# Fitting a minibinder to the surface of pyrophosphatase ppaX

The surface this binder covers on ppaX, a pyrophosphatase from Bacilli, is formed by two helices and their neighbouring loops, with hydrophobic side chains set among charged and polar ones. A 67-residue minibinder lays its beta strands across it. All structures and binding effects here are model predictions, not experimental findings.

Target sequence: MAIKTLLFDFDGTLADTNALISHSHLHVLEEYYPGAYNLDSVRAFNGPSLEMVYGSLNPQEKDQMIKKYRAYNERHHDDMVKLFPKVSENLAKLQKHGIQLGVVSTKYNEILTRGLTVLGIKDYFEVIVGGLDYTHPKPNPEPIFVAVEKLSANLNETIMIGDNSHDIESGKNAGIPSVFVAWSEKTLEEIKPYQPDLIVHSMDELTHFVLEENQK

Starting binder: MLEIDEDRLELLREYRFKDGIVVYFYRYEDGDDVYFVYFVDDRIIAIYRRRNNDDDDDDEFVYFYRR

Computed backbone of the complex, before any changes:
Amino acid sequence: MAIKTLLFDFDGTLADTNALISHSHLHVLEEYYPGAYNLDSVRAFNGPSLEMVYGSLNPQEKDQMIKKYRAYNERHHDDMVKLFPKVSENLAKLQKHGIQLGVVSTKYNEILTRGLTVLGIKDYFEVIVGGLDYTHPKPNPEPIFVAVEKLSANLNETIMIGDNSHDIESGKNAGIPSVFVAWSEKTLEEIKPYQPDLIVHSMDELTHFVLEENQK
Amino acid sequence: MLEIDEDRLELLREYRFKDGIVVYFYRYEDGDDVYFVYFVDDRIIAIYRRRNNDDDDDDEFVYFYRR
């Protein structure tokens, strides 16, 4: 298989945002349920969408809770977000070898673009697909189709890379290979039922696989 | 298995890629259920259904067909 296009999730894949996400949930939940949650217990909320989390916990206050989450998350973003190891150098290497790079995220476009800029990796990405660029989020394949269309890329030479079940499922639903990155919060046991086509344990391993596959 | 009557598909959008692949995105009503269907190369690659248990636009994937 020729691999010419890589689509990445942002949170948990390129950017270590787990501390920010947990603190954002705790900020909201401490207001609505004082003393009921802590940083450990809110980790269960890092996978599902905000709609699912707050819609299940408090359907009546869901929209206000989401608004407060996003306000806190946006305010503290730059202080709490860091790159995972070797992200920058591997993105540079992939780009040097003619690989097209894109981001596919549920994050709103403004905060997504700011995060990529602050982390110094924005310019590697030819396309940035955020939450305002589609109607149906992952695991729906729409965000992938939007990204591939904007890149003018080959769908059959594209892979989806992420750290969550929704990333793996969206790749499968688009009919492209899905790659699980094992360096974030989800365990192999948690992701195994979703049957990723590849599991990588470092950005070096991902880059090595892509370049080696293209030399066959 | 859901049988699609292609005469009842409403085209919502298409995506065109460099390799000449086109993905067609359709709406399809079957009784009280609304389905959203992705086609590529005249094959269905995904179907999902809007759940009718609330007024929100919640989508549930009910079928995925791998190439």
């Amino acid at each position: 298989m020729a691999i010419k296009t890589l689509l990445f999730d942002f949170d948990g894949t390129l950017a270590d945002t787990n501390a920010l996400i947990s603190h954002s949930h705790l900020h909201v939940l401490e207001e609505y349920y004082p003393g009921a949650y802590n940083l450990d217990s809110v980790r269960a909320f890092n996978g599902p969408s905000l709609e699912m989390v707050y819609g299940s916990l408090n359907p009546q206050e869901k929209d206000q809770m989401i608004k407060k989450y996003r306000a806190y998350n946006e305010r503290h973003h730059d202080d709490m977000v860091k790159l995972f190891p070797k992200v920058s150098e591997n993105l540079a290497k992939l780009q040097k070898h003619g690989i097209q790079l894109g981001v596919v995220s549920t994050k709103y476009n403004e905060i997504l673009t700011r995060g990529l800029t602050v982390l110094g990796i924005k310019d590697y990405f030819e396309v940035i697909v955020g939450g305002l660029d589609y109607t149906h989020p992952k695991p729906n394949p729409e965000p992938i189709f939007v990204a591939v269309e904007k890149l003018s890329a080959n769908l059959n030479e594209t892979i989806m890379i992420g750290d969550n079940s929704h990333d793996i499922e969206s790749g499968k639903n688009a009919g492209i290979p899905s790659v699980f990155v094992a360096w974030s919060e989800k365990t192999l046991e948690e992701i195994k039922p979703y049957q990723p086509d590849l599991i990588v344990h470092s950005m070096d391993e991902l880059t090595h696989f892509v370049l080696e596959e293209n030399q066959k | 298995m859901l049988e699609i009557d292609e005469d009842r598909l409403e085209l919502l959008r298409e995506y065109r890629f460099k390799d000449g692949i086109v993905v067609y995105f359709y709406r399809y009503e079957d009784g009280d259920d609304v389905y959203f269907v992705y086609f590529v190369d005249d094959r269905i690659i995904a179907i999902y259904r809007r759940r009718n248990n609330d007024d929100d636009d919640d989508d549930e994937f009910v079928y995925f067909y791998r190439r």

On the target, one helix presents Pro141, Glu142, Phe145, Val146, Val148 and Glu149, and the other presents Lys172 and Asn173. Flanking loops supply His136, Pro139, Asn140 and the stretch from Ser152 to Asn156. Each round makes substitutions in the binder and compares the result with the running best, initially the starting design.

## Round 1

What does Tyr38Asp/Arg66Lys do, in the third strand and the tail?

Prediction: The variant comes out far behind, and the model cannot place it reliably. Binder Tyr38 had hydrogen-bonded to target Asn140 and lain against Pro141 and Phe145, while Arg66 had bonded to the target backbone at Lys172. A short, charged aspartate probably covers those rings poorly, though either substitution could be responsible.

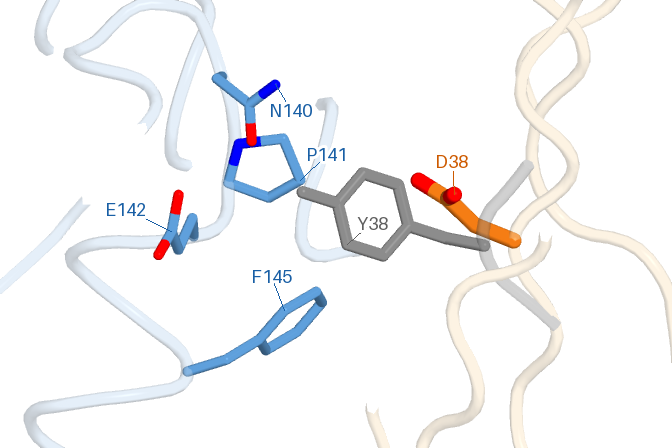
Tyr38Asp laid onto the earlier pose, with the old side chain gray, the new one orange, and target Asn140, Pro141, Glu142 and Phe145 blue. Here and below, any dashes link polar atoms that lie close in one sampled model; the text counts only contacts that most of the models share.

## Round 2

How does Phe17Arg/Tyr38Ser fare, in the first and third strands?

Prediction: It is expected to be a much weaker binder, with no dependable pose. Binder Phe17 had rested on target Phe145, Val148, Glu149 and Leu155, a mostly greasy patch. Putting a charge there while shrinking Tyr38 plausibly strips hydrophobic cover from two places at once.

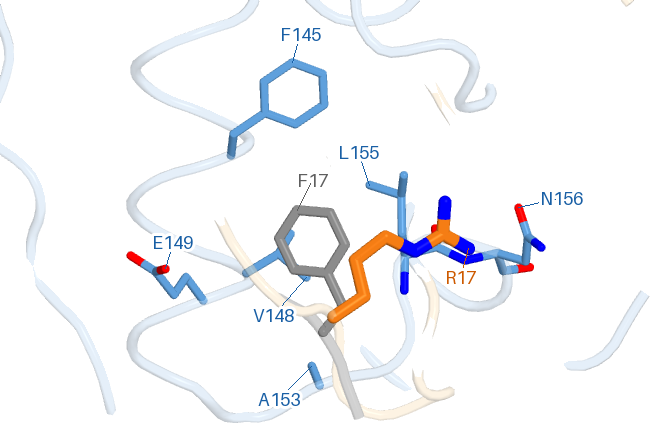
Phe17Arg laid onto the earlier pose, near target Phe145, Val148, Glu149 and Leu155.

## Round 3

What follows from Phe61Met, in the fifth strand?

Prediction: The predicted effect is negative. The phenylalanine had covered target Pro139, Asn140 and Pro141, whereas methionine finds no lasting contact, and binder Tyr38 loses Pro141 too. New contacts, including binder Phe36 on target His136, do not compensate. In this design, a flat ring seems to suit the prolines better than a flexible chain.

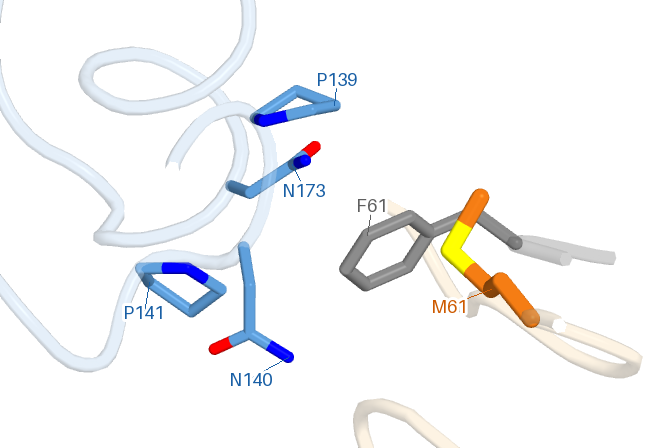
Phe61Met with target Pro139, Asn140, Pro141 and Asn173.

## Round 4

What about Tyr15Phe/Asp19Asn/Phe61Leu, spanning two strands and a loop?

Prediction: Binding is predicted to be far weaker, and the binder's placement becomes uncertain. Binder Tyr15 had sat on target Phe145, Val146 and Glu149, and Asp19 had hydrogen-bonded along Asn154 to Asn156. The variant drops a hydroxyl, a negative charge and the ring at position 61, so the cause cannot be singled out.

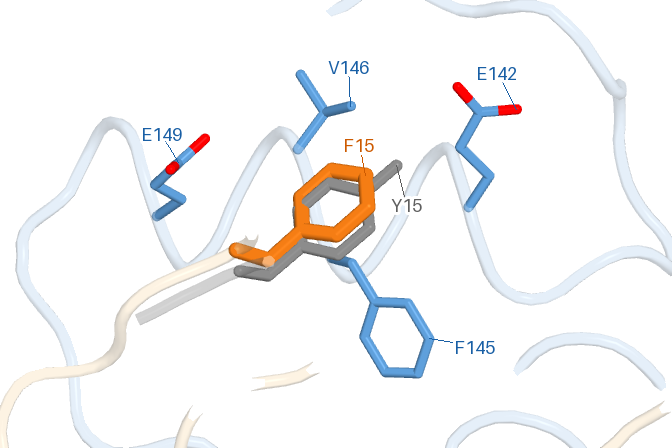
Tyr15Phe with target Glu142, Phe145, Val146 and Glu149.

## Round 5

How does Tyr15Phe/Asp19Asn/Arg66Lys compare?

Prediction: It falls far behind in the prediction, again without a trustworthy pose, although binder Phe61 is intact. Suspicion falls on the substitutions shared with round 4: asparagine may accept the target's backbone hydrogen bonds less well than aspartate. However, Arg66Lys also appeared in round 1.

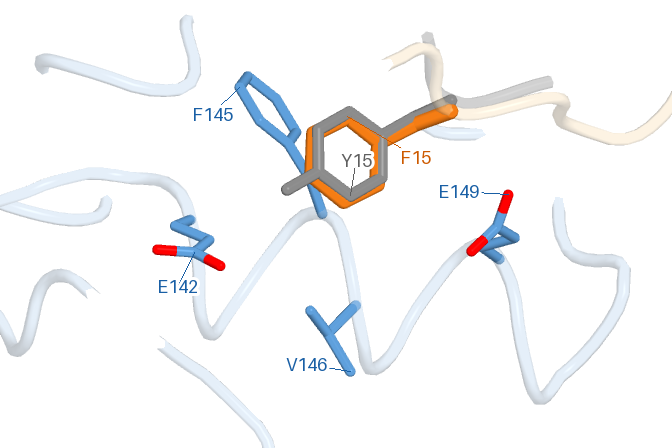
Tyr15Phe beside target Glu142, Phe145, Val146 and Glu149.

## Round 6

What happens with Tyr48Phe/Phe64Arg, in the fourth and fifth strands?

Prediction: The variant is predicted to bind more tightly and becomes the running best. Binder position 48 gives up its hydrogen bond to target Asn140 but now spreads across Pro139, Asn140, Pro141 and Asn173. Arg64 keeps the old contact with target Asn173, adds a hydrogen bond to it and lies along Lys172. The gain may come from a nonpolar ring on the prolines, a donor at the polar edge, or both.

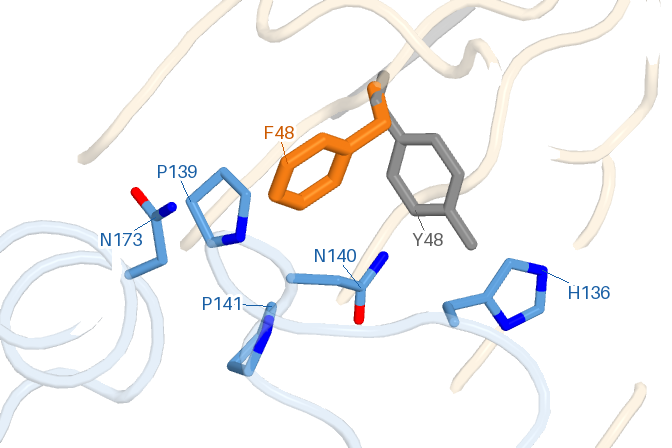
Tyr48Phe with target Pro139, Asn140, Pro141 and Asn173.

## Round 7

What is the effect of Ile45Phe/Phe61Trp, which enlarges two strand residues?

Prediction: The pair is predicted to impair binding severely. Binder Ile45 had only grazed the target, and phenylalanine reaches Ala174 and Gly175. Yet Trp61 merely brushes target Asn173, where Phe61 rests in the running best, and binder Ile21 loses Leu155 and Asn156. The extra bulk may disturb how the sheet sits.

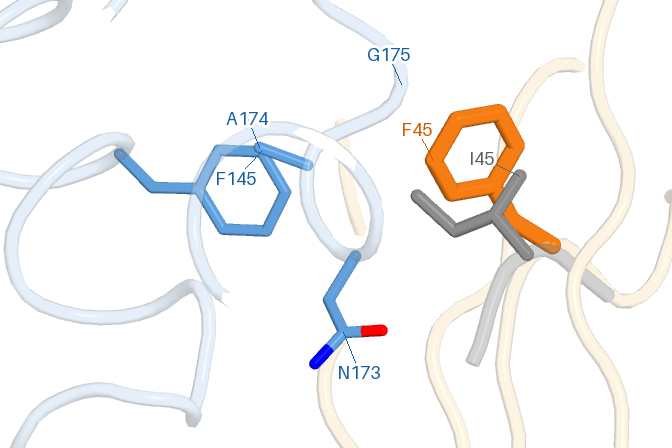
Ile45Phe with target Phe145, Asn173, Ala174 and Gly175.

## Round 8

Where does Phe17Tyr/Ile21Lys/Phe25Tyr, in the first two strands, leave the design?

Prediction: It comes out behind. Both tyrosines form hydrogen bonds, Tyr17 to the backbone of target Phe145 and Tyr25 to His136. But Tyr17 no longer packs against Phe145, and Lys21 abandons the isoleucine's contacts with target Leu155 and Asn156. The new polar bonds apparently do not repay the lost packing.

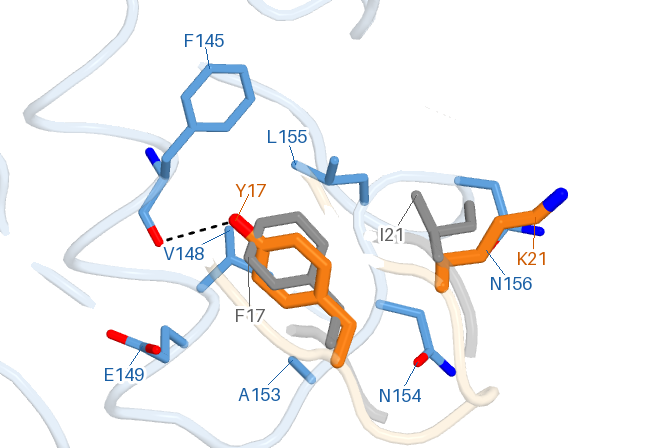
Phe17Tyr and Ile21Lys with target Phe145, Val148, Glu149, Leu155 and Asn156.

## Round 9

What does Asp55Pro do, in the binder's acidic loop?

Prediction: The predicted effect is positive, and this becomes the running best. Neither residue holds a contact with the target, so direct interactions do not explain it. Elsewhere, the backbone of binder Arg16 gains a hydrogen bond to target Glu149, while Ile21 leaves Asn156. Proline may stiffen the loop, or shedding a negative charge may help.

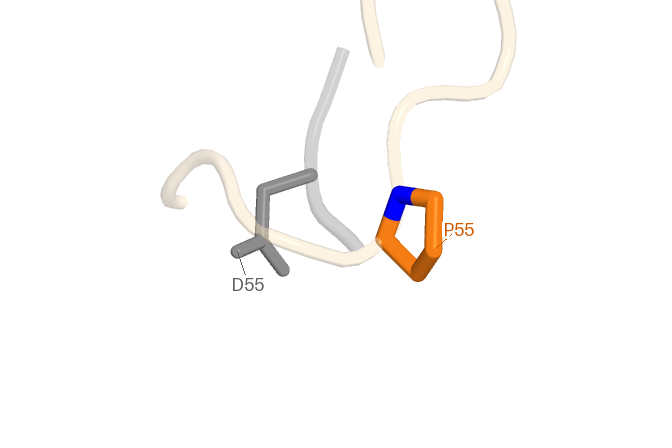
Asp55Pro, with no target residue close enough to be drawn.

## Round 10

How does Lys18Ser/Arg50Asn fare, in a loop and the fourth strand?

Prediction: It is expected to be a weaker binder. Ser18 keeps the backbone pairing with target Ala153, but trades lysine's packing against Ser152 for a hydrogen bond to its backbone. Asn50 loses arginine's faint touch on target His136. The shorter side chains may cover too little, and losing two positive charges could also matter.

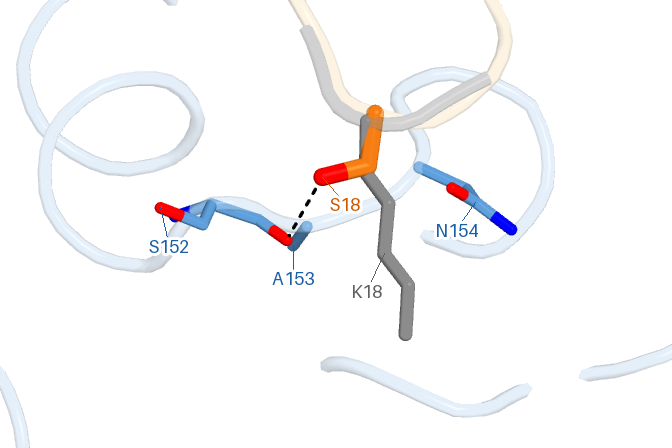
Lys18Ser with target Ser152, Ala153 and Asn154.

## Round 11

What comes of Asp19Val/Tyr38Leu, in a loop and the third strand?

Prediction: Predicted binding is much weaker, and no reliable pose emerges. Binder Asp19 had lain against target Asn154, bonding to it through the backbone. Leucine is hydrophobic but cannot reproduce Tyr38's hydrogen bond to target Asn140. Either position may need its polar group.

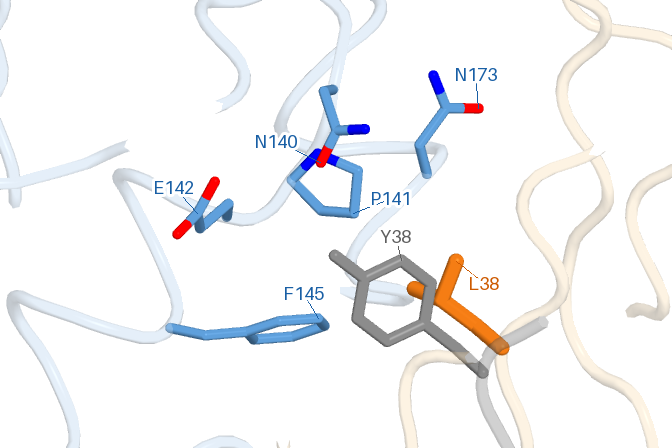
Tyr38Leu with target Asn140, Pro141, Glu142 and Phe145.

## Round 12

What about Phe36Leu/Arg64Phe, in the third and fifth strands?

Prediction: This variant comes out behind in the prediction. Leu36 still meets target His136, but Phe64 loses the arginine's hold on Lys172 and Asn173, and binder Phe61 slips off Asn173 as well. Alongside round 6, this suggests that arginine suits the polar edge, though Leu36 may share the cost.

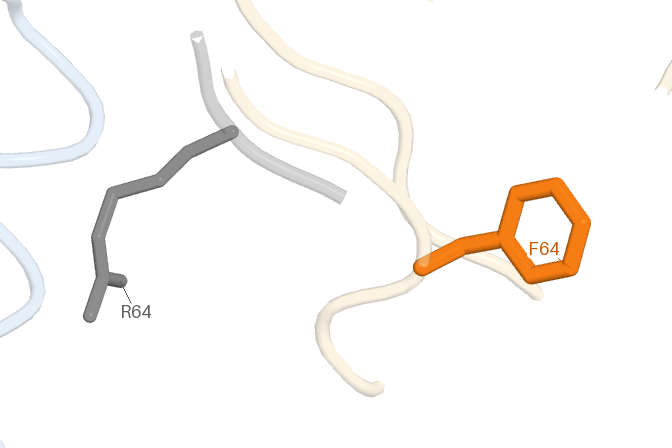
Arg64Phe with the old binder laid onto the new pose and no target residue close enough to be drawn.

## Round 13

What results from Phe17Val/Phe61Met, in the first and fifth strands?

Prediction: Predicted binding is essentially unchanged, and the running best stays. Val17 retains target Val148 and Glu149 but misses Phe145 and Leu155, while Met61 only skims Asn173. New packing by binder Val40 on target Leu155 and Ile45 on Ala174 may compensate. Met61 may also cost less than in round 3 because binder Phe48 now covers the prolines.

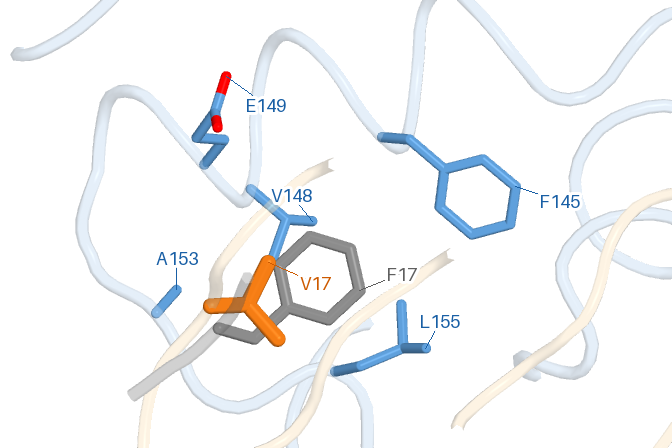
Phe17Val with target Phe145, Val148, Glu149 and Leu155.

## Round 14

How does Tyr15Phe/Ile21Thr/Phe25Leu fare, in the first two strands?

Prediction: The trio is predicted to improve binding and becomes the running best. Binder Phe15 extends the tyrosine's coverage of target Phe145 and Val146 to Glu142 and Glu149. Binder Arg13 moves its salt bridge from target Glu149 to Glu142 and bonds to the backbone of Asp133. Thr21 loses an already faint contact, and Leu25 loosens from target His136.

A better seat along the helix may explain the gain, but no single substitution can be credited. Phe15 is evidently tolerated here, which adds to the suspicion of Asp19Asn in rounds 4 and 5.

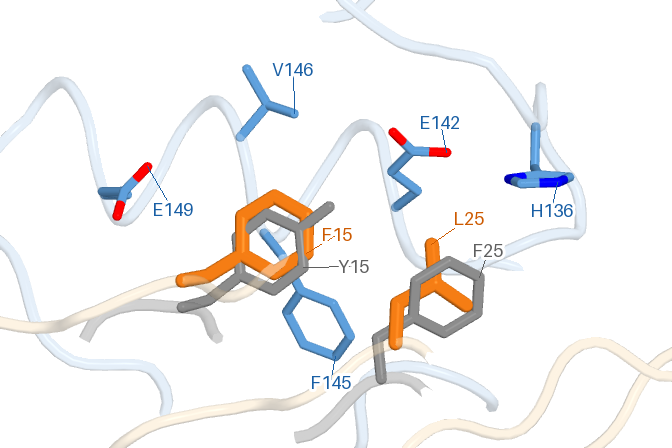
Tyr15Phe and Phe25Leu with target His136, Glu142, Phe145, Val146 and Glu149.

## Round 15

What does Phe36Pro do, in the third strand?

Prediction: It is predicted to bind more weakly. Proline still touches target His136, and binder Leu25 settles onto His136 and Glu142, but Phe61 loses Asn173. Proline lacks the backbone hydrogen used in strand pairing, so it may distort the sheet.

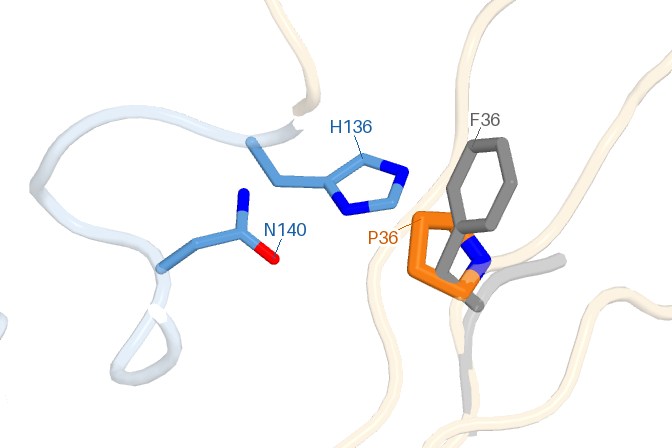
Phe36Pro with target His136 and Asn140.

## Round 16

What follows from Lys18Asn/Asp59Phe/Arg64Asn, in two loops and the fifth strand?

Prediction: The predicted effect is strongly negative. Asn18 keeps target Ser152 and Ala153 but loses the backbone bond to Asn154, and Phe59 forfeits aspartate's hydrogen bond to Asn140. Asn64 still bonds to target Asn173 and trades packing on Lys172 for a bond to its backbone. Binder Arg13 also releases target Asp133, and Tyr38 leaves Glu142, so the damage appears widespread.

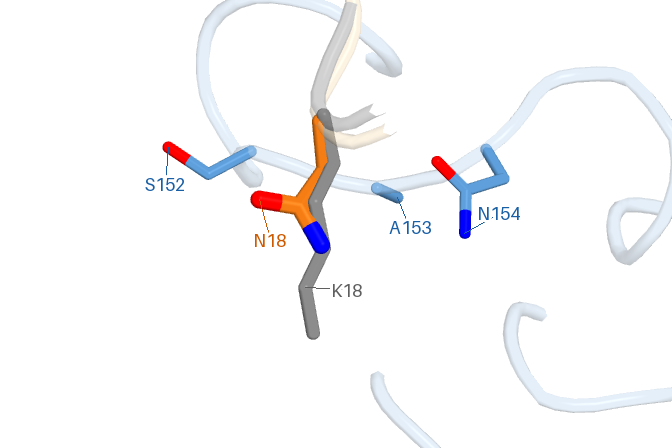
Lys18Asn with target Ser152, Ala153 and Asn154.

## Round 17

How does Lys18Gln/Val23Ile/Asp59Trp compare, in two loops and the second strand?

Prediction: It comes out far behind. Gln18 adds a hydrogen bond to target Asn154 but leaves Ser152, while Ile23 meets Phe145 just as valine did. Trp59 exchanges the bond to target Asn140 for packing on His136. As in round 16, binder Arg13 and Tyr38 lose Asp133 and Glu142, hinting that replacing Asp59, Lys18 or both unsettles the interface.

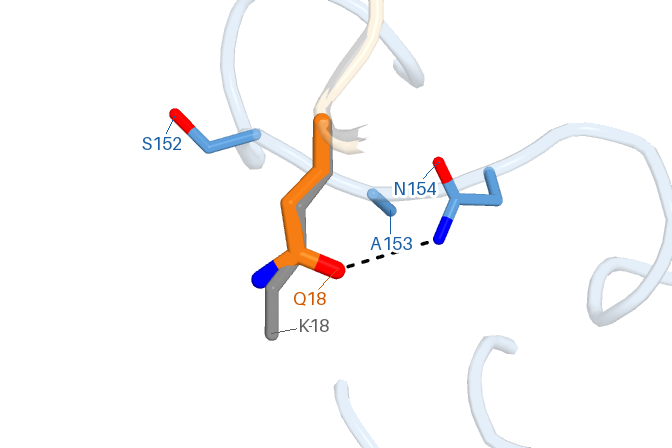
Lys18Gln with target Ser152, Ala153 and Asn154.

## What the target wants

The overall best is the round 14 design, carrying Tyr15Phe/Ile21Thr/Phe25Leu/Tyr48Phe/Asp55Pro/Phe64Arg. It comes out far ahead of the start in the prediction, with a confidently modelled interface.

Final binder: MLEIDEDRLELLREFRFKDGTVVYLYRYEDGDDVYFVYFVDDRIIAIFRRRNNDPDDDDEFVYRYRR

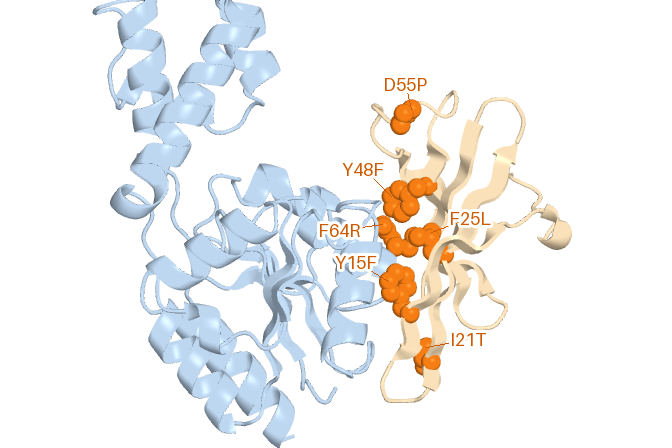
The final complex, with the target pale blue, the binder pale orange and side chains that differ from the start as orange spheres.

The predictions favor hydrophobic cover around target Phe145, supplied by binder Phe15, Phe17, Val23, Tyr38 and Ile45, although valine can serve at position 17 in at least one combination. Binder Phe48 covers target Pro139 and Pro141, with Phe36 on His136 and Phe61 on Asn173.

Around that core they favor polar partners: binder Arg13 for target Glu142, Tyr38 and Asp59 for Asn140, and Arg64 for Asn173. Binder Lys18 and Asp19 hold the target's Ser152 to Asn154 loop, largely through backbone bonds, and Pro55 helps without touching the target.

The predictions argue against replacing binder Tyr38 or Asp19, since every such variant loses a reliable pose, though neither is changed alone. They also disfavor proline at position 36 and, on evidence from combined substitutions, charges at 17 or 21, replacements for Lys18, added bulk at 45 and 61, and aromatic rings at 59.